Tuning a minibinder against a bacterial carrier domain

The target is a bacterial carrier domain-containing protein, and the sequence used here may be just one domain of it.

Target sequence: MDNFGPVGVASPDHTGHDGPDLEPLRAQVRSQWVDVLEHDDFGDDEDFFDAGGNSLLVAEIMAALGAEFGVRVELRLFFAHPTVNELTGALAAHEAFKAAAR

The site is a mostly helical surface with a few loop residues. It is met by the first and third helices of an 87-residue minibinder.

Starting binder sequence: SRLARAVLKKIQDMIRTAWIYVVKQFPYKEAGDKENFEAIRVKLAKLHEDLKAYVKKYASLFTPKDLSIILAMIDEIEEDQKELAAN

The target's helices supply Phe49, Ser55, Leu56, Ala59, Glu60, Leu75, Arg76, Phe79 and Ala80 to the site, and its loops add Asn54, Arg72 and Glu74. Every structure here is predicted and every binding outcome is inferred from those predictions, with nothing measured. Each variant is made from, and compared with, the best design so far, called the incumbent. Mutations always refer to the binder.

1. Q: What does Phe26Ile, in helix 1, do to the starting design? A: Predicted binding is weaker, and the mutation is dropped. Binder Phe26 lies against target Arg76, whereas isoleucine only grazes it. A flat ring probably covers the arginine side chain better than a shorter, branched group can.

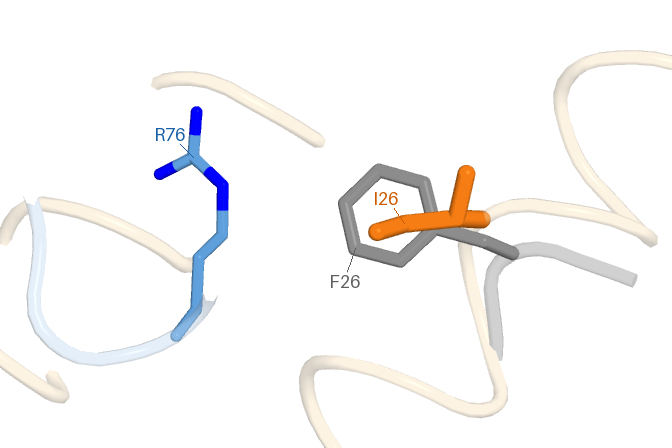
Phe26Ile beside target Arg76, with the old side chain in gray, the new one in orange and the target in blue. Here and below, any dashes link polar atoms that lie close in one sampled model; the text counts only contacts that most of the models share.

2. Q: How does Val23Trp, also in helix 1, fare? A: It is predicted to be very damaging, so valine stays. Valine touches target Phe79 and Ala80, while tryptophan keeps only Ala80. Elsewhere, binder Phe26 loses target Arg76, binder Ile15 loses target Ser55, and binder Gln12 rearranges its contacts. Such widespread changes suggest that the large ring shifts the whole helix.

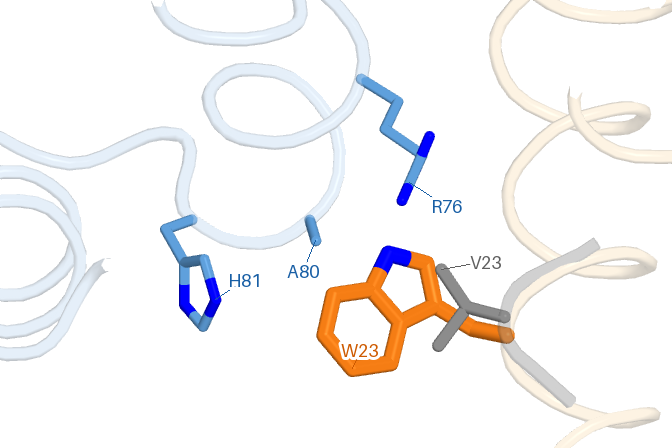
Val23Trp near target Arg76, Ala80 and His81, with the old binder laid onto the new pose.

3. Q: What follows from pairing Glu76Ile with Glu83Tyr in helix 3? A: The modelled interaction gets much weaker, and neither is kept. In the incumbent, binder Glu76 hydrogen-bonds to the backbone of target Leu75, and binder Glu83 forms a salt bridge with target Arg76. The variant cannot be placed reliably on the target. Losing both acids is a plausible cause, though their shares cannot be separated.

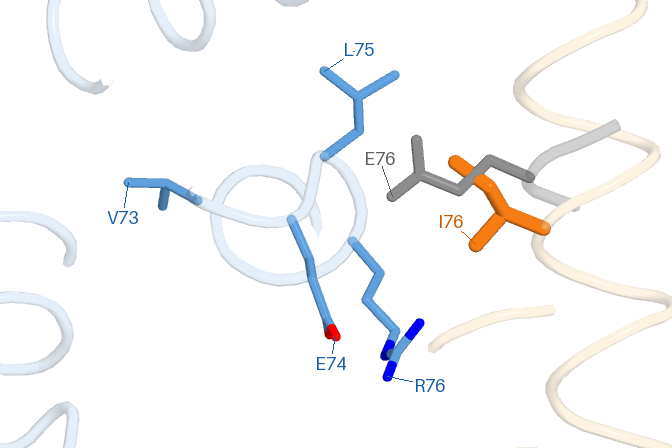
Glu76Ile with target Val73, Glu74, Leu75 and Arg76.

4. Q: Where does Glu78Gly, in helix 3, leave the design? A: This variant is expected to be a far weaker binder and is set aside. Neither residue makes a lasting contact with the target, so direct contacts do not explain the result. Glycine may loosen the helix, which would fit the altered contacts of binder Gln12, Ile15 and Val23.

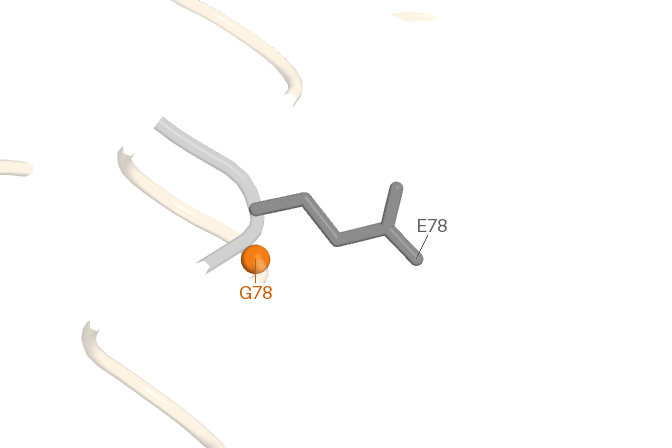
Glu78Gly, with no target residue close enough to be drawn.

5. Q: What is the effect of Glu76Asp? A: It is predicted to be tolerated, with no clear change, so the incumbent stands. Glutamate rests against target Leu75 and hydrogen-bonds to its backbone, while the shorter aspartate hardly reaches that residue. The bond therefore seems dispensable, at least when the negative charge remains.

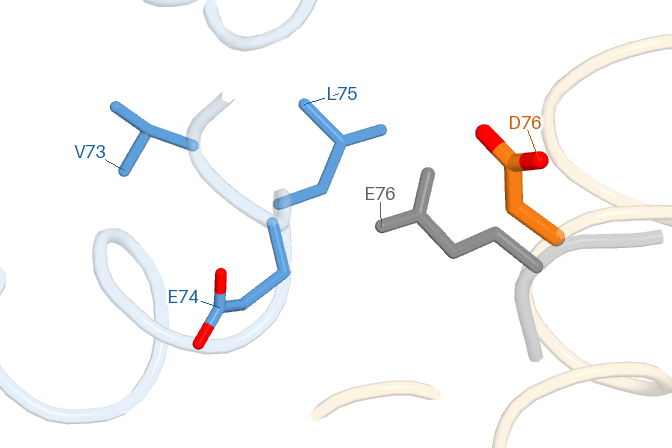
Glu76Asp with target Val73, Glu74 and Leu75.

6. Q: How do Gln12Leu in helix 1 and Met73Tyr in helix 3 do together? A: They are expected to reduce affinity sharply and are discarded. Binder Gln12 normally touches target Asn54 and Leu56, and binder Met73 nestles among target Ser55, Leu56, Ala59, Leu75 and Phe79. No dependable complex emerges for the variant. A rigid ring may fit poorly where flexible methionine sat, but either mutation could be responsible.

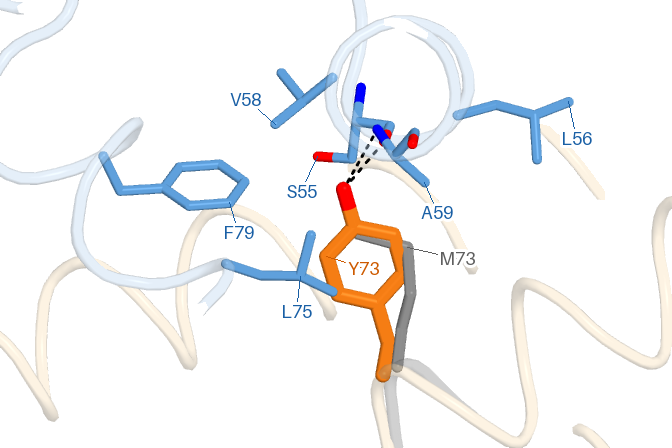
Met73Tyr among target Ser55, Leu56, Val58, Ala59, Leu75 and Phe79.

7. Q: What about Trp19Val in helix 1 with Asp80Gln in helix 3? A: Predicted binding is much weaker, and the incumbent remains. Valine still meets tryptophan's partners, target Leu75, Arg76 and Phe79, though it offers less surface. Glutamine gives up aspartate's salt bridge to target Arg76 and only brushes that region. Both reduced burial and lost charge pairing could contribute.

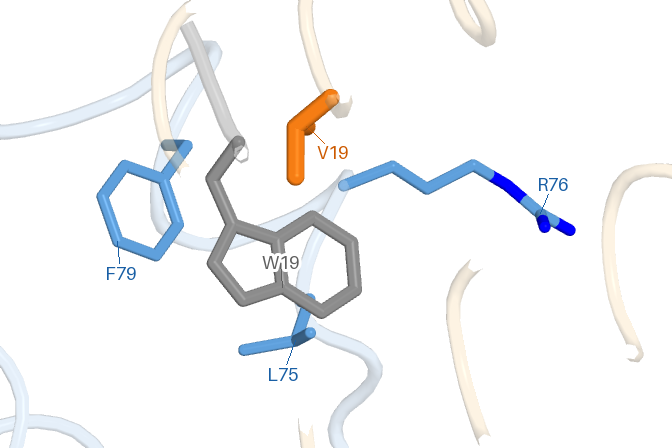
Trp19Val facing target Leu75, Arg76 and Phe79.

8. Q: What happens when helix 1 carries Gln12Met and Arg16Val? A: The pair is predicted to be highly damaging and goes no further. In the incumbent, binder Gln12 lies against target Asn54 and Leu56, and binder Arg16 against target Phe49. The variant's placement is too uncertain to describe new contacts. Valine may be too short to reach the target ring, although its effect is not isolated.

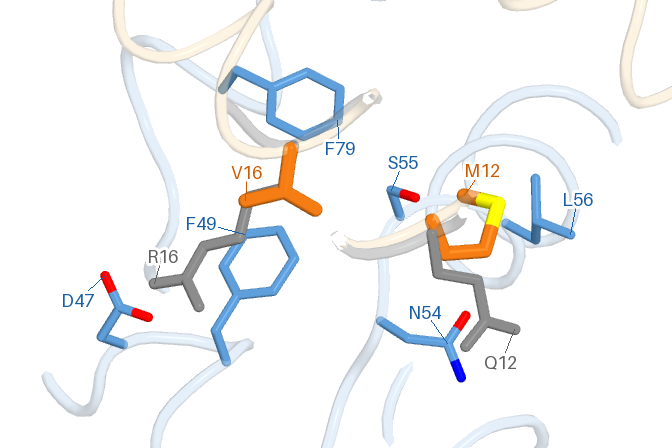
Gln12Met and Arg16Val laid onto the earlier design's pose, near target Asp47, Phe49, Asn54, Ser55, Leu56 and Phe79.

9. Q: How does Gln12Val combined with Glu76Val compare? A: A much weaker binder is expected, so both are left behind. The original residues hydrogen-bond to separate parts of the site, target Ser55 and Leu75, and the variant finds no convincing arrangement on the target. Valine is short and a relatively poor helix former, so placing it in both contact helices may disturb reach and shape together.

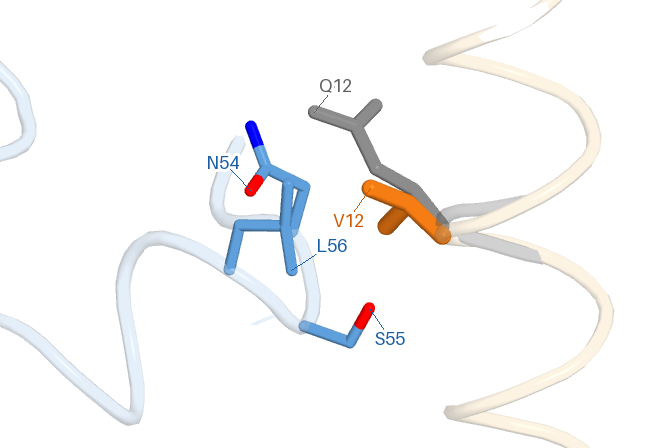
Gln12Val laid onto the earlier design's pose, beside target Asn54, Ser55 and Leu56.

10. Q: What comes of Val23Trp together with Ile69Leu in helix 3? A: The modelled interaction becomes far weaker, leaving the incumbent in place. Binder Val23 sits against target Phe79 and Ala80, while binder Ile69 only skims target Leu56 and Ala59. The new contacts cannot be assigned with confidence. Val23Trp alone carries a large predicted penalty and may account for this one, so little can be said about leucine.

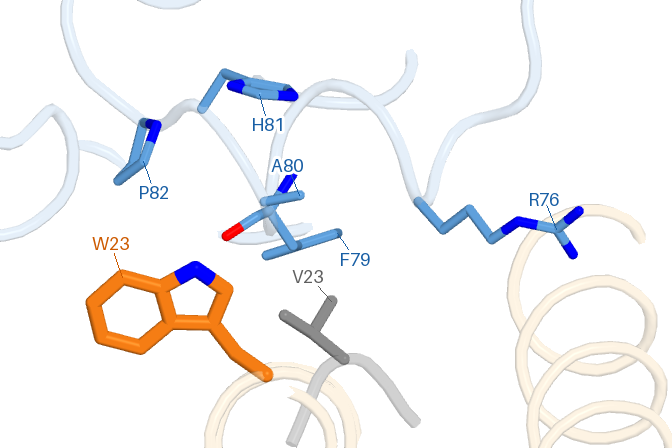
Val23Trp with target Arg76, Phe79, Ala80, His81 and Pro82.

11. Q: And Trp19Leu with Asp80Trp? A: This combination is expected to reduce affinity greatly and is not retained. It removes the ring lying on target Leu75, Arg76 and Phe79, along with an acid paired to that arginine, and no trustworthy bound structure results. As in variant 7, the ring, the acid or both appear to matter.

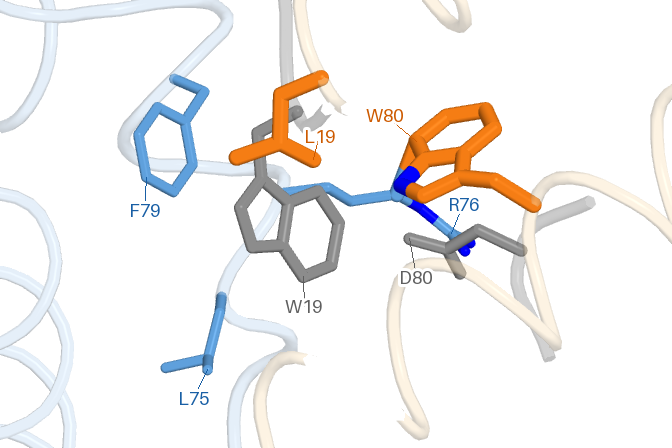
Trp19Leu and Asp80Trp with target Leu75, Arg76 and Phe79.

12. Q: How does the design respond to Ile15His in helix 1? A: Predicted binding is far weaker, so isoleucine stays. Both residues touch target Ser55, and histidine adds a hydrogen bond to it. However, binder Ile70 loses target Leu56, and binder Met73 loses target Ser55 and Leu75. The new bond apparently cannot repay the disturbed packing nearby.

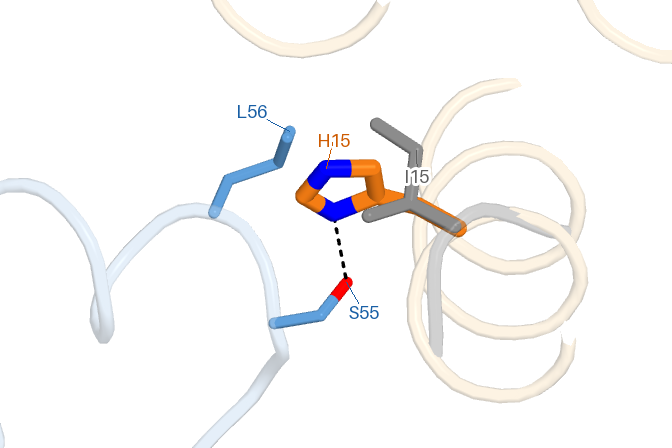
Ile15His beside target Ser55 and Leu56.

13. Q: What does Arg16Tyr do in helix 1? A: It is predicted to be highly advantageous, and this variant becomes the incumbent. Arginine touches target Phe49, whereas tyrosine reaches both Phe49 and Phe79. An aromatic ring probably suits these two nonpolar target rings better than a flexible, charged side chain does.

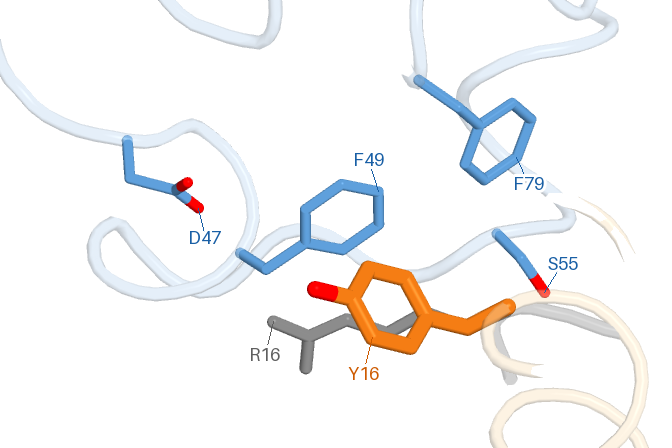
Arg16Tyr with target Asp47, Phe49, Ser55 and Phe79.

14. Q: With binder Tyr16 in place, how do Ile15Asn and Met73Phe fare? A: The modelled interaction gets much weaker, and both are dropped. Binder Ile15 and Met73 share target Ser55, with the methionine also touching target Leu56, Ala59 and Leu75. The variant has no well-defined position on the target. Added polarity at the first position or rigid bulk at the second could spoil this packing, in line with variants 12 and 6.

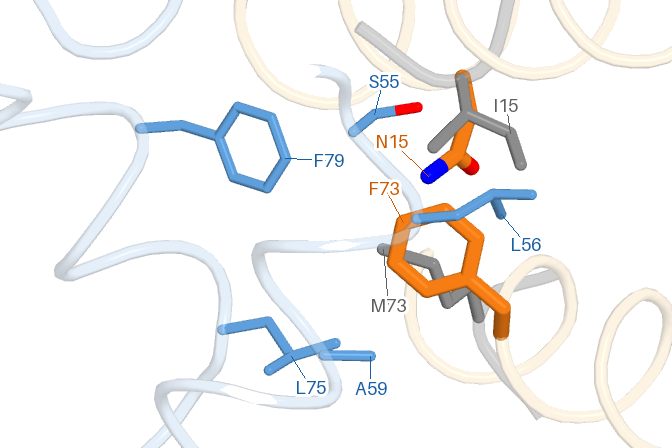
Met73Phe and Ile15Asn laid onto the earlier design's pose, among target Ser55, Leu56, Ala59, Leu75 and Phe79.

15. Q: What does Gln12Val do as a single mutation? A: It is expected to reduce affinity, so glutamine is retained. Valine keeps the contacts with target Asn54 and Leu56, and the binder backbone still hydrogen-bonds to target Ser55. The contacts thus leave the loss unexplained, though valine's lower preference for helices is one possibility.

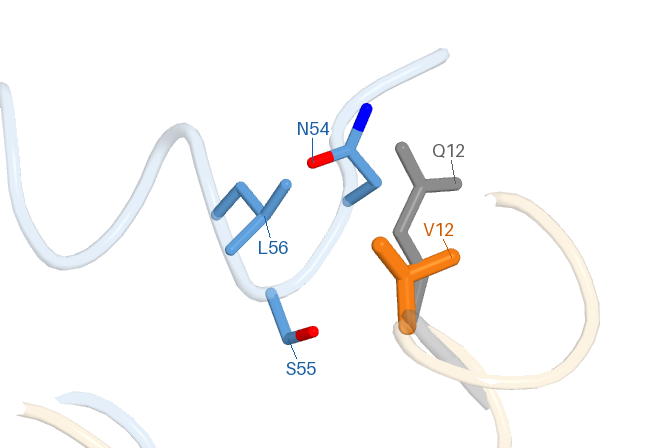
Gln12Val beside target Asn54, Ser55 and Leu56.

16. Q: What results from Trp19Phe plus Val22Ile, both in helix 1? A: Predicted binding is stronger, and both join Tyr16 in a new incumbent. Phenylalanine keeps tryptophan's contacts with target Leu75, Arg76 and Phe79, while isoleucine, like valine, leans on target Arg76. With the partners unchanged, a closer fit is a reasonable guess, but neither mutation can be credited alone.

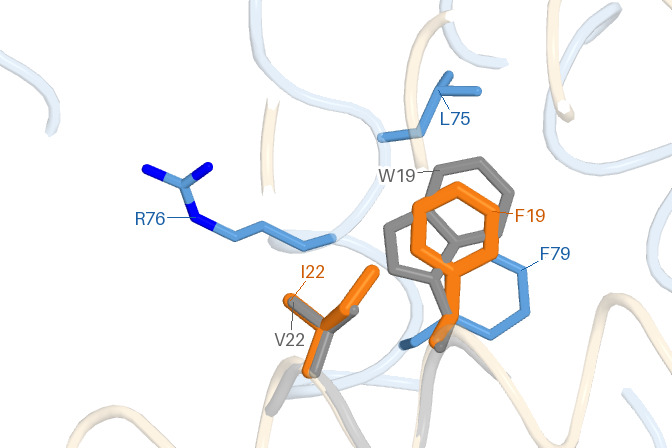
Trp19Phe and Val22Ile with target Leu75, Arg76 and Phe79.

17. Q: How does Phe26Tyr compare? A: Expected affinity is essentially unchanged, and the incumbent keeps phenylalanine. Tyrosine still covers target Arg76 and adds a hydrogen bond to it, while binder Asp80 loses its packing against that arginine. The gain and loss may cancel.

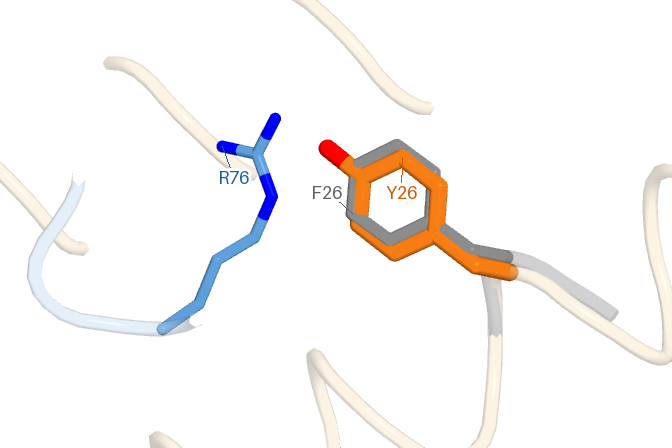
Phe26Tyr beside target Arg76.

18. Q: What happens with Gln12Phe and Phe19Lys? A: Together they are predicted to be severely damaging, and neither is adopted. Binder Gln12 meets target Asn54 and Leu56, and binder Phe19 meets target Leu75, Arg76 and Phe79, but their replacements yield no reliable complex. Lysine would bring positive charge beside an arginine and two nonpolar residues, a likely mismatch, though the added bulk at binder position 12 may also count.

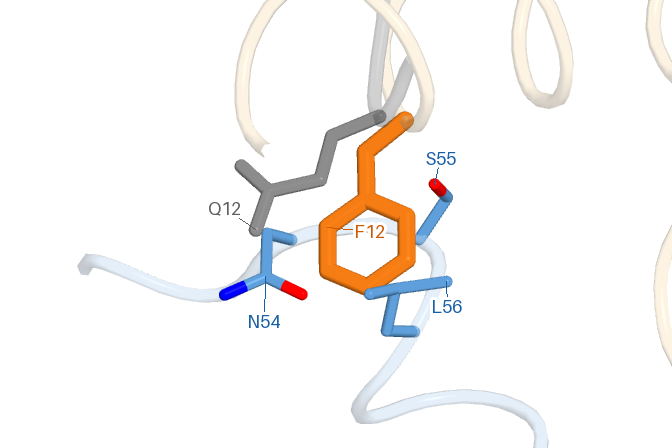
Gln12Phe laid onto the earlier design's pose, near target Asn54, Ser55 and Leu56.

The best design of the series is variant 16, which carries Arg16Tyr, Trp19Phe and Val22Ile. Its interface is confidently modelled, and it is expected to be a much stronger binder than the start.

Final binder sequence: SRLARAVLKKIQDMIYTAFIYIVKQFPYKEAGDKENFEAIRVKLAKLHEDLKAYVKKYASLFTPKDLSIILAMIDEIEEDQKELAAN

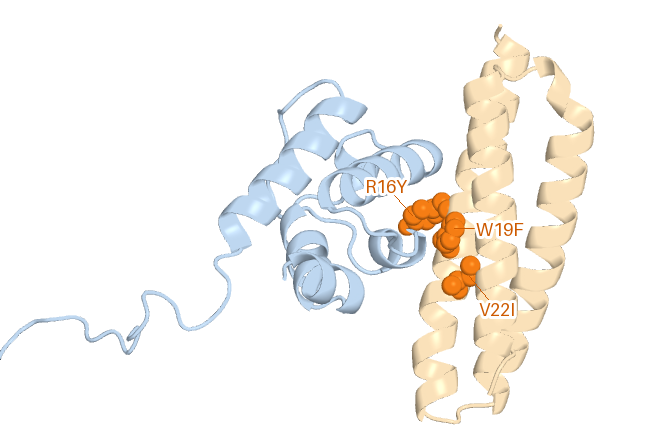
The whole final complex, with the target in pale blue, the binder in pale orange and the side chains that differ from the start as orange spheres.

Against this target, the predictions favor aromatic side chains along binder helix 1. Tyr16, the clearest single gain, spans target Phe49 and Phe79. Binder Phe19, favored together with Ile22, covers target Leu75, Arg76 and Phe79, and either phenylalanine or tyrosine suits binder position 26 beside target Arg76. Around these rings, the preferred binder keeps Gln12 and the compact, nonpolar Ile15 and Val23.

On helix 3, the favored design sets flexible Met73 among target Ser55, Leu56, Ala59 and Leu75, with binder Ile69 and Ile70 also covering target Leu56. Complementary charges surround this packing: binder Asp80 and Glu83 pair with target Arg76, binder Glu76 with target Arg72, and binder Lys65 with target Glu60. Aspartate is tolerated at binder position 76, and the other pairings are not tested singly.

The predictions disfavor tryptophan at binder position 23, histidine at 15, valine at 12, isoleucine at 26 and glycine at 78, even though that position has no steady contact with the target. They also go against the combinations that put a ring at position 73, remove the ring at 19 or strip away the interface acids.